A Helical Minibinder Against an Excisionase Family Protein

The surface that the binder covers has a nonpolar part, made of leucine, valine, proline and tryptophan side chains, and a polar part, where glutamines and aspartates project from a helical stretch. It belongs to an excisionase family DNA-binding protein from Bacillota. The binder is a 92-residue miniprotein that meets this surface with two helices.

Target sequence: MRQLRTDEKLLLSVEEAASLLGLSRSKFYLELDKGTFLSVRVGRSRRVPRQWLEDWVQGQIDHAQDRR

Starting binder sequence: SQLEEEEETLNTYKQLQLYFKNAFHRLSRKIRKLKRERKKNKNDKKAVKKIKKKIKRAKARRNRTSKSISAITEYIKDQQAKVKAAKAAAAQ

Nothing here is measured: the structures are computed, and each effect on binding is a prediction drawn from the modelled interface.

At the start, helix 1 of the binder sets Thr12, Tyr13, Leu16 and Tyr19 against the target's Val40, Val42, Pro49 and Trp52, respectively. On helix 2, Arg57 forms salt bridges with target Asp62 and Asp66, Arg61 and Arg64 meet target Asp55, and Thr65 hydrogen-bonds to target Gln51. Farther along, the binder's Ala71, Ile72 and Tyr75 gather around target Leu10. Each variant is compared with the baseline, meaning the best design so far, which is initially the starting sequence.

1. Carrying Arg61Ile, the binder is predicted to attach to the target less firmly. The original arginine, on helix 2, lies against target Asp55, whereas isoleucine only grazes that residue and target Gln51. The salt bridge from binder Arg57 to target Asp66 also disappears. A short, branched hydrocarbon probably suits this acidic surface less well than a long, positively charged side chain. Arg61 stays.

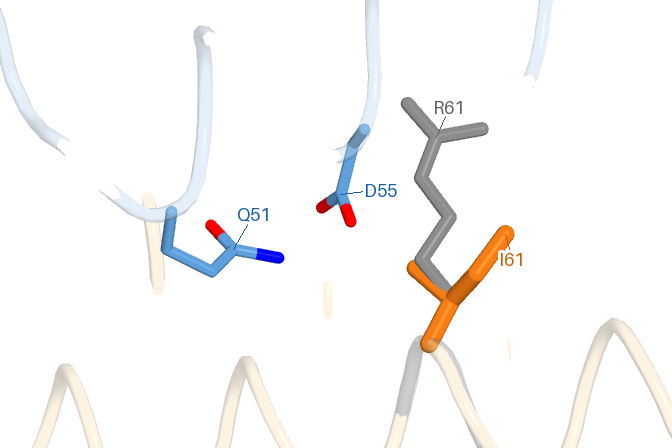
Arg61Ile beside target Gln51 and Asp55, with the old side chain in gray, the new one in orange and the target's residues in blue. Here and below, any dashes link polar atoms that lie close in one sampled model; the discussion ignores those that don't recur across predictions.

2. Arg61His is expected to weaken binding. Histidine gives up the contact with target Asp55 and just brushes target Gln51, while binder Arg57 loses its hold on target Asp62 and Asp66. Histidine is polar, but it is shorter than arginine and mostly uncharged at neutral pH, so polarity alone seems insufficient here. The baseline is unchanged.

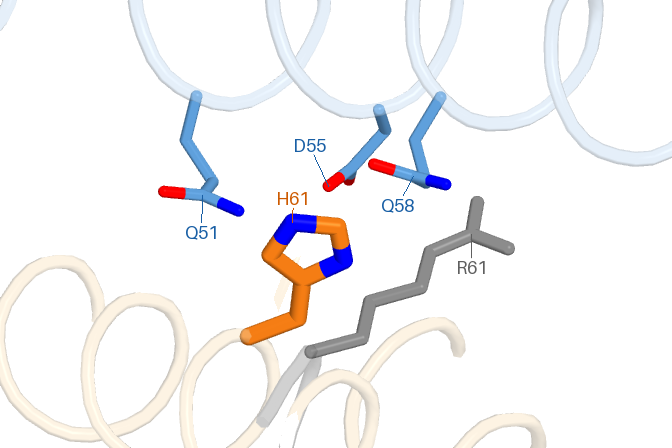
Arg61His with target Gln51, Asp55 and Gln58.

3. Phe20Gln is likely a major setback. In the baseline this helix 1 phenylalanine makes only glancing contact with target Leu10, Pro49 and Gln51, yet with glutamine the binder cannot be placed reliably on the target. Such light contacts do not account for so large an effect. The ring may shield a partly nonpolar recess from water, or help support the binder's own helices, and it is retained.

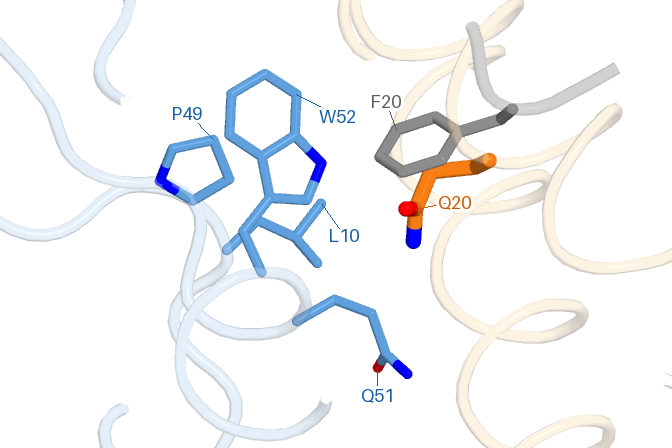
Phe20Gln among target Leu10, Pro49, Gln51 and Trp52.

4. Relative to the baseline, Ser68Asp is predicted to be detrimental to binding. The helix 2 serine scarcely reaches target Leu10 and Gln51, while aspartate rests against them and adds a salt bridge to target Arg50. Elsewhere, however, binder Arg57 loses its packing against target Asp62 and its salt bridge to Asp66, and binder Arg61 comes away from target Asp55. The local gain appears to cost the helix its fit along the acidic surface, and the mutation is dropped.

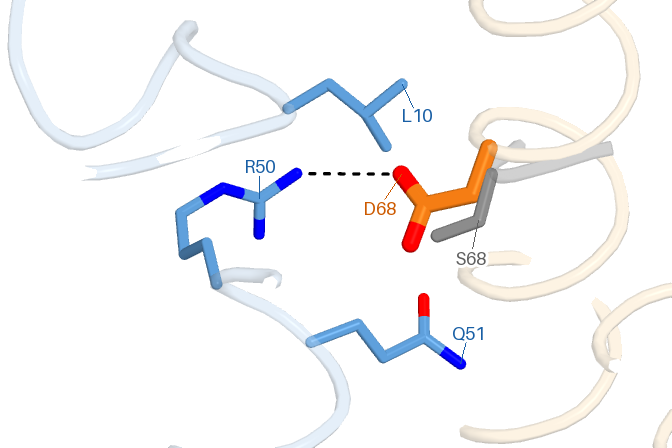
Ser68Asp with target Leu10, Arg50 and Gln51.

5. Put simply, Leu16Arg is expected to make this binder stick far less tightly. Leucine, on helix 1, sits against target Pro49, and the arginine variant has no dependable bound arrangement. The neighbouring target side chains are largely nonpolar, so a plausible cause is the cost of fitting a larger, charged group into a space suited to leucine. Leu16 remains.

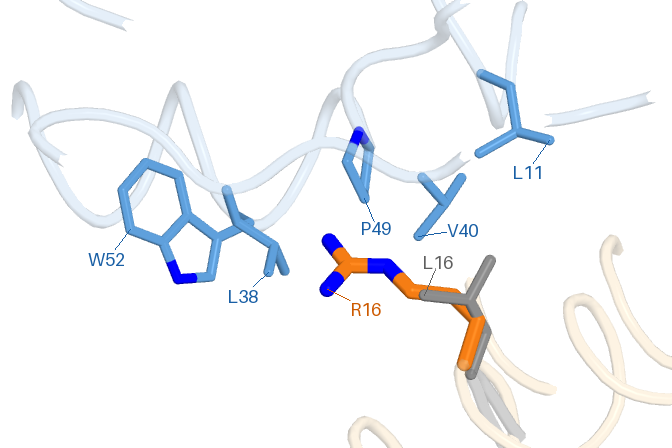
Leu16Arg laid onto the earlier design's pose, with target Leu11, Leu38, Val40, Pro49 and Trp52.

6. With Arg64Leu, the binder is predicted to hold the target much less firmly. This helix 2 arginine lies along target Gln51 and forms a salt bridge with target Asp55. Leucine could offer some packing surface but cannot pair with a carboxylate, which may be why the modelled complex becomes uncertain. The baseline keeps Arg64.

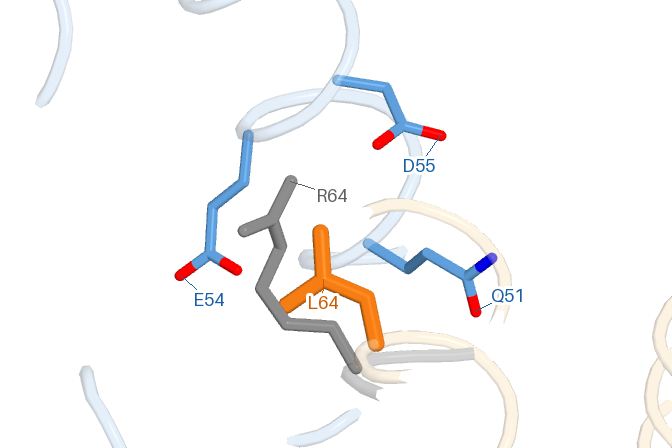
Arg64Leu near target Gln51, Glu54 and Asp55.

7. Thr9Met is expected to weaken binding. The threonine sits on helix 1 at the margin of the interface, in faint contact with target Val42 and Gly43. A longer side chain might in principle reach more of that surface, but methionine leaves the binder's position in doubt. The contacts offer no clear explanation, and Thr9 is kept.

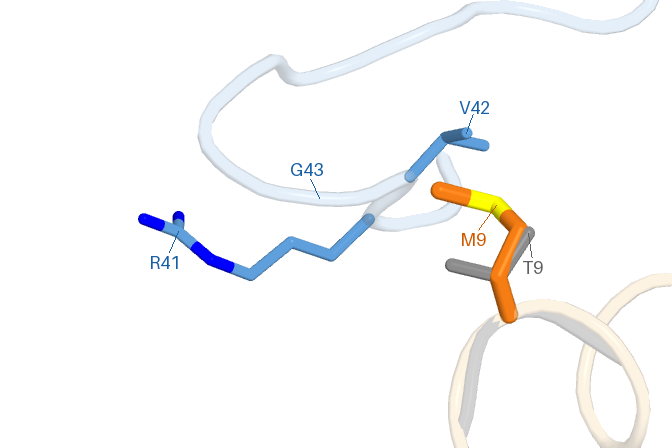
Thr9Met superimposed on the earlier design's pose, with target Arg41, Val42 and Gly43.

8. Tyr75Phe is likely a setback. The tyrosine, on helix 2, leans on target Leu10 and Leu11, and no trustworthy placement emerges for the phenylalanine variant. Since the mutation removes only the hydroxyl and leaves a ring that could cover those leucines, the baseline's packing contacts do not explain the result. Tyrosine stays in the baseline.

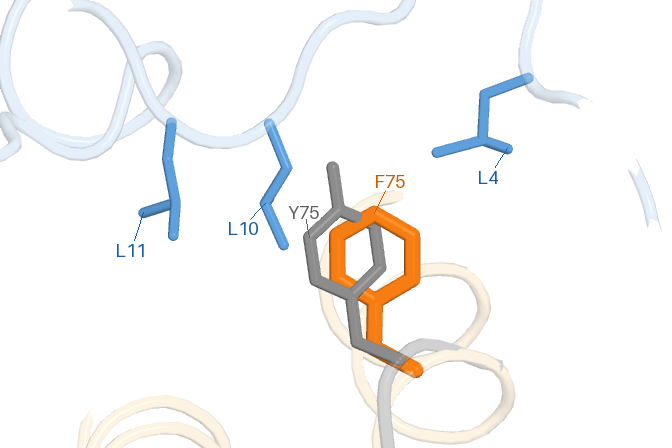
Tyr75Phe with target Leu4, Leu10 and Leu11.

9. Compared with the baseline, Ile72Phe is predicted to be beneficial for binding. This helix 2 position rests on target Leu10 before and after the mutation, so the partner is the same. The broader aromatic face may cover the leucine more completely, or settle the helix into a better position. Phe72 is carried forward into the new baseline.

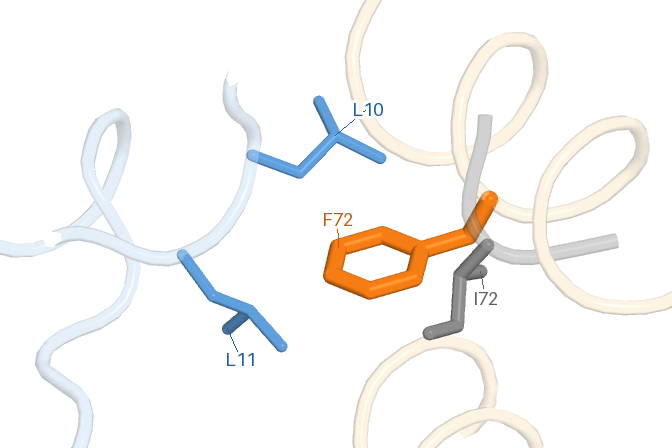
Ile72Phe beside target Leu10 and Leu11.

10. In plain terms, Thr12Asp is expected to loosen the binder's grip greatly. Threonine, on helix 1, lies against Val40 in a target strand, and with aspartate no convincing complex is found. Threonine has a methyl group to offer the valine. Aspartate instead brings a charge that is costly to remove from water, a probable mismatch for this nonpolar contact, and it is not adopted.

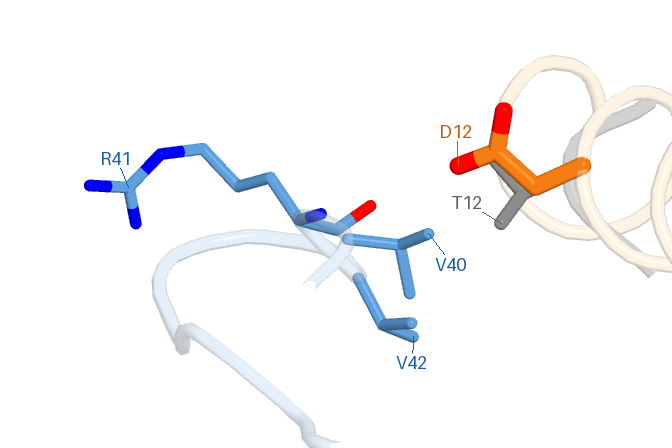
Thr12Asp laid onto the earlier design's pose, with target Val40, Arg41 and Val42.

11. Carrying Arg61Phe, the binder is predicted to attach far less firmly. In the present baseline, Arg61 forms a salt bridge with target Asp55 as well as lying against it. Phenylalanine replaces the charge with a rigid ring, and the binding mode becomes ill defined. Taken with the isoleucine and histidine variants, this suggests that the position needs a positive charge on a flexible arm. Arginine stays.

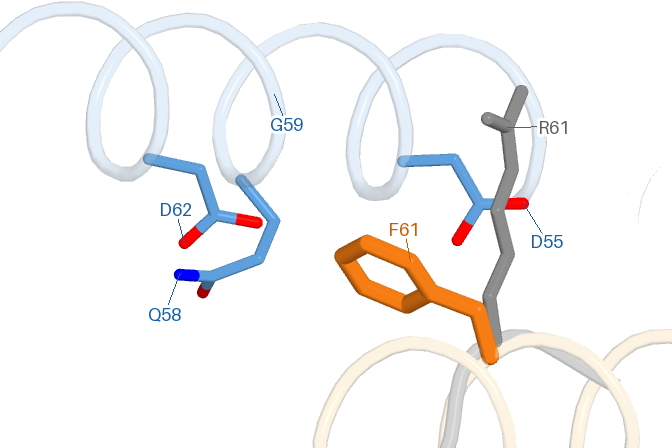
Arg61Phe with target Asp55, Gln58, Gly59 and Asp62.

12. Arg57Val is expected to weaken binding severely. The helix 2 arginine runs alongside target Asp62, pairs with the charges of Asp62 and Asp66, and hydrogen-bonds to target Gln65. Valine's short, nonpolar side chain can make none of these polar interactions, which is the likely reason that the variant has no reliable position on the target. It is set aside.

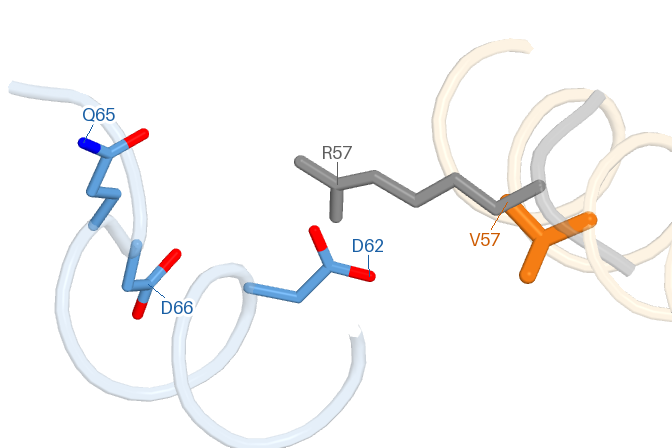
Arg57Val facing target Asp62, Gln65 and Asp66.

13. Tyr75Phe, now made in the baseline containing Phe72, is likely a large setback. Here the tyrosine rests on target Leu10 and also hydrogen-bonds to its backbone. Phenylalanine again gives no credible bound structure. One reading is that a ring this large is accommodated only when it has a polar tip to meet the target backbone or water. The baseline stands.

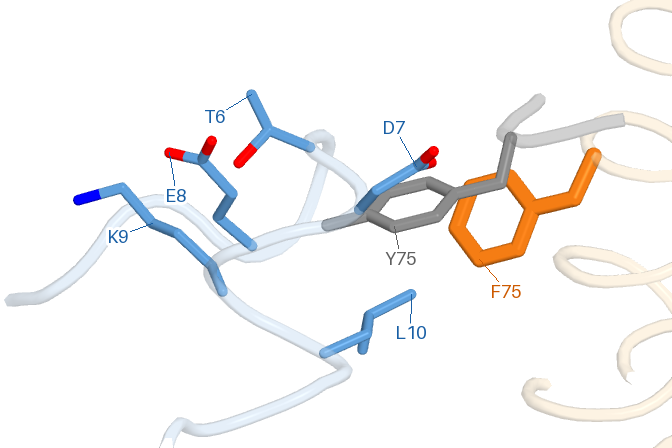
Tyr75Phe with target Thr6, Asp7, Glu8, Lys9 and Leu10.

14. Against the baseline, Arg57Gln is predicted to be detrimental to binding. Glutamine keeps no lasting contact with the target, so the interactions with its Asp62, Gln65 and Asp66 are gone. On the other helix, binder Tyr19 also parts from target Leu38. The penalty is milder than with valine, but a neutral amide seems to lack the charge and reach that this site calls for. Arg57 is retained.

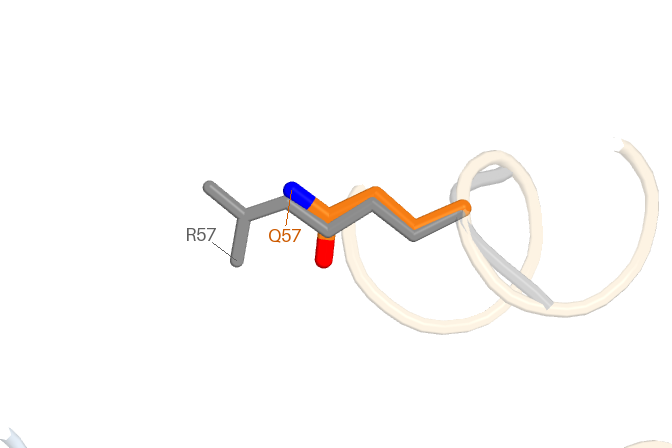
Arg57Gln with the old binder laid onto the new pose, where no target residue is near enough to be drawn.

15. Put simply, Ser68Ala is expected to make the binder stick much less tightly. Serine now sits against target Gln51, and removing its hydroxyl leaves the placement of the binder unresolved. Alanine generally favors helices, so poorer helix formation is an unlikely cause. A small polar group next to the glutamine's amide is more probably what matters, and the alanine is discarded.

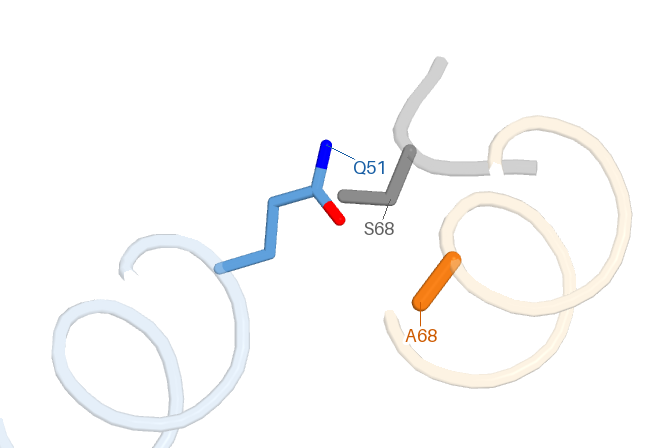
Ser68Ala beside target Gln51.

16. With Tyr75Val, the binder is predicted to attach more firmly. Valine stays in contact with target Leu10 but gives up the hydrogen bond to its backbone, so that bond is evidently dispensable in the modelled complex. Read together with the phenylalanine variants, the result suggests that a compact nonpolar group fits best, a ring with a hydroxyl is workable, and a bare ring fits poorly. Val75 joins Phe72 in the baseline.

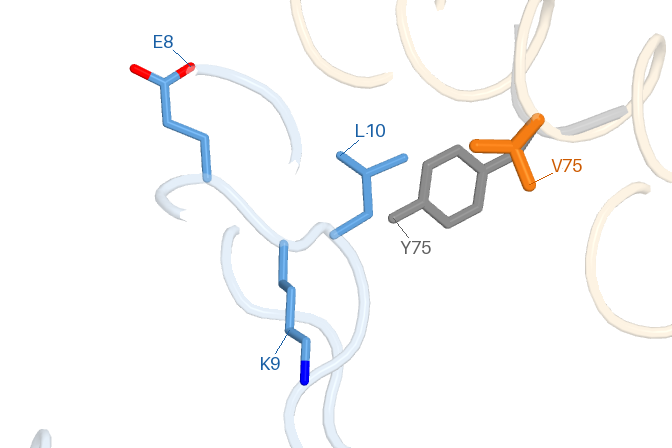
Tyr75Val with target Glu8, Lys9 and Leu10.

17. Ser68Thr is expected to improve binding. Threonine preserves the packing against target Gln51 and adds a hydrogen bond to it. Binder Phe20 also settles onto target Pro49, while binder Val75 leaves target Leu10, which points to a small shift across the interface. The added methyl group may hold the hydroxyl in a useful orientation, whereas alanine lacks that hydroxyl and aspartate substitutes a charge. Thr68 is carried forward.

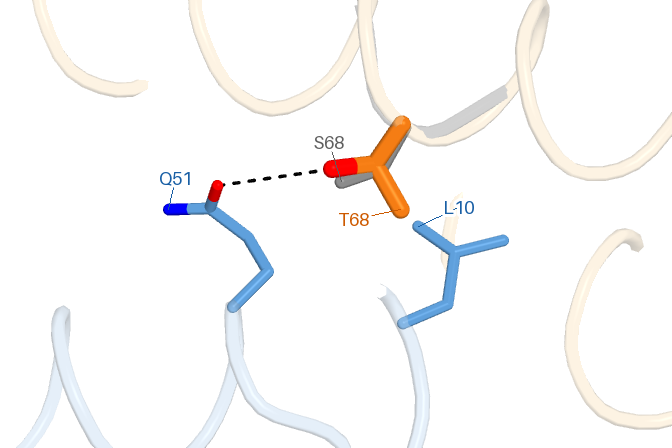
Ser68Thr with target Leu10 and Gln51.

18. Leu16Tyr is likely a severe setback. In this baseline the leucine nestles against target Leu11 and Val40, and with tyrosine the complex can no longer be modelled with confidence. The long, rigid ring and its hydroxyl probably fit this nonpolar site poorly. Like arginine, tyrosine is larger and more polar than leucine, so the effects of size and polarity cannot be separated. Leu16 stays.

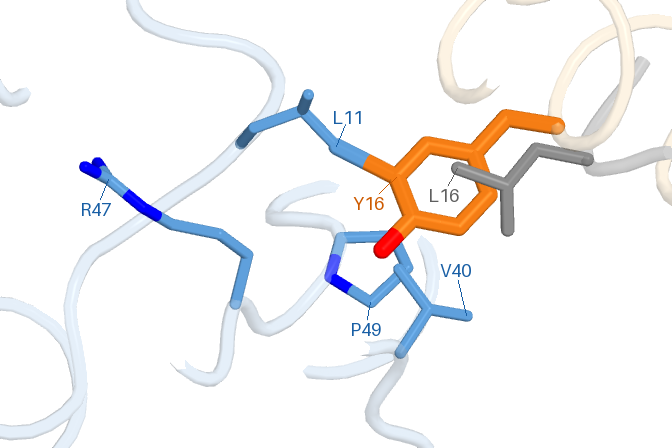
Leu16Tyr among target Leu11, Val40, Arg47 and Pro49.

The best design overall is Ser68Thr/Ile72Phe/Tyr75Val. It is predicted to bind far better than the starting design, and its interface is modelled with confidence.

Final binder sequence: SQLEEEEETLNTYKQLQLYFKNAFHRLSRKIRKLKRERKKNKNDKKAVKKIKKKIKRAKARRNRTSKTISAFTEVIKDQQAKVKAAKAAAAQ

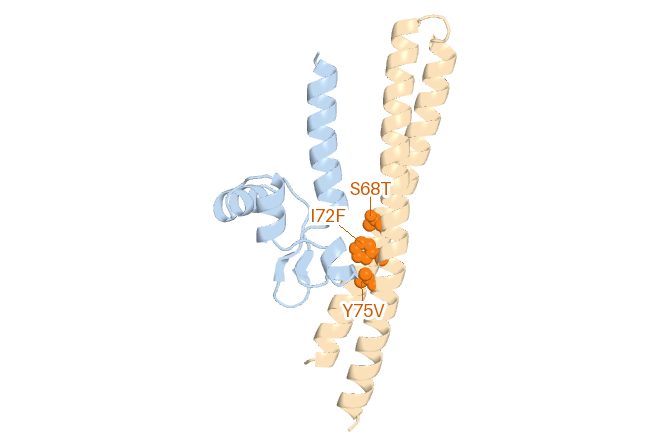
The whole final complex, with the target in pale blue, the binder in pale orange and the side chains of Ser68Thr/Ile72Phe/Tyr75Val as orange spheres.

On helix 1, the predictions favor uncharged side chains that match the target's nonpolar surface: Thr12 against target Val40, Leu16 against target Leu11 and Val40, and Phe20 against target Pro49 and Gln51. Aspartate at binder position 12, arginine or tyrosine at 16 and glutamine at 20 all carry large predicted penalties, and methionine at 9 carries a lesser one. Binder Tyr13 covers target Leu11 and Val42, and binder Tyr19 covers target Leu38 and Trp52, although no variant tests either tyrosine.

Opposite the target's Asp55, Asp62 and Asp66, the predictions favor long, positively charged side chains. Every replacement tried for binder Arg57, Arg61 or Arg64 is expected to weaken binding, whether polar or nonpolar. In the final model, binder Lys53 also pairs with target Asp66, while binder Lys82 lies near the like charge of target Arg5, a possible repulsion that remains untested.

Farther along helix 2, the predictions favor a small hydroxyl-bearing residue at position 68 to meet target Gln51, with threonine the best of those tried and alanine and aspartate to be avoided. They also favor an aromatic ring at 72 over target Leu10, and a compact valine at 75, which ends up against target Thr6 and Asp7. Phenylalanine is predicted to help at 72 and to hurt one helical turn away at 75, so nonpolar bulk is best chosen position by position.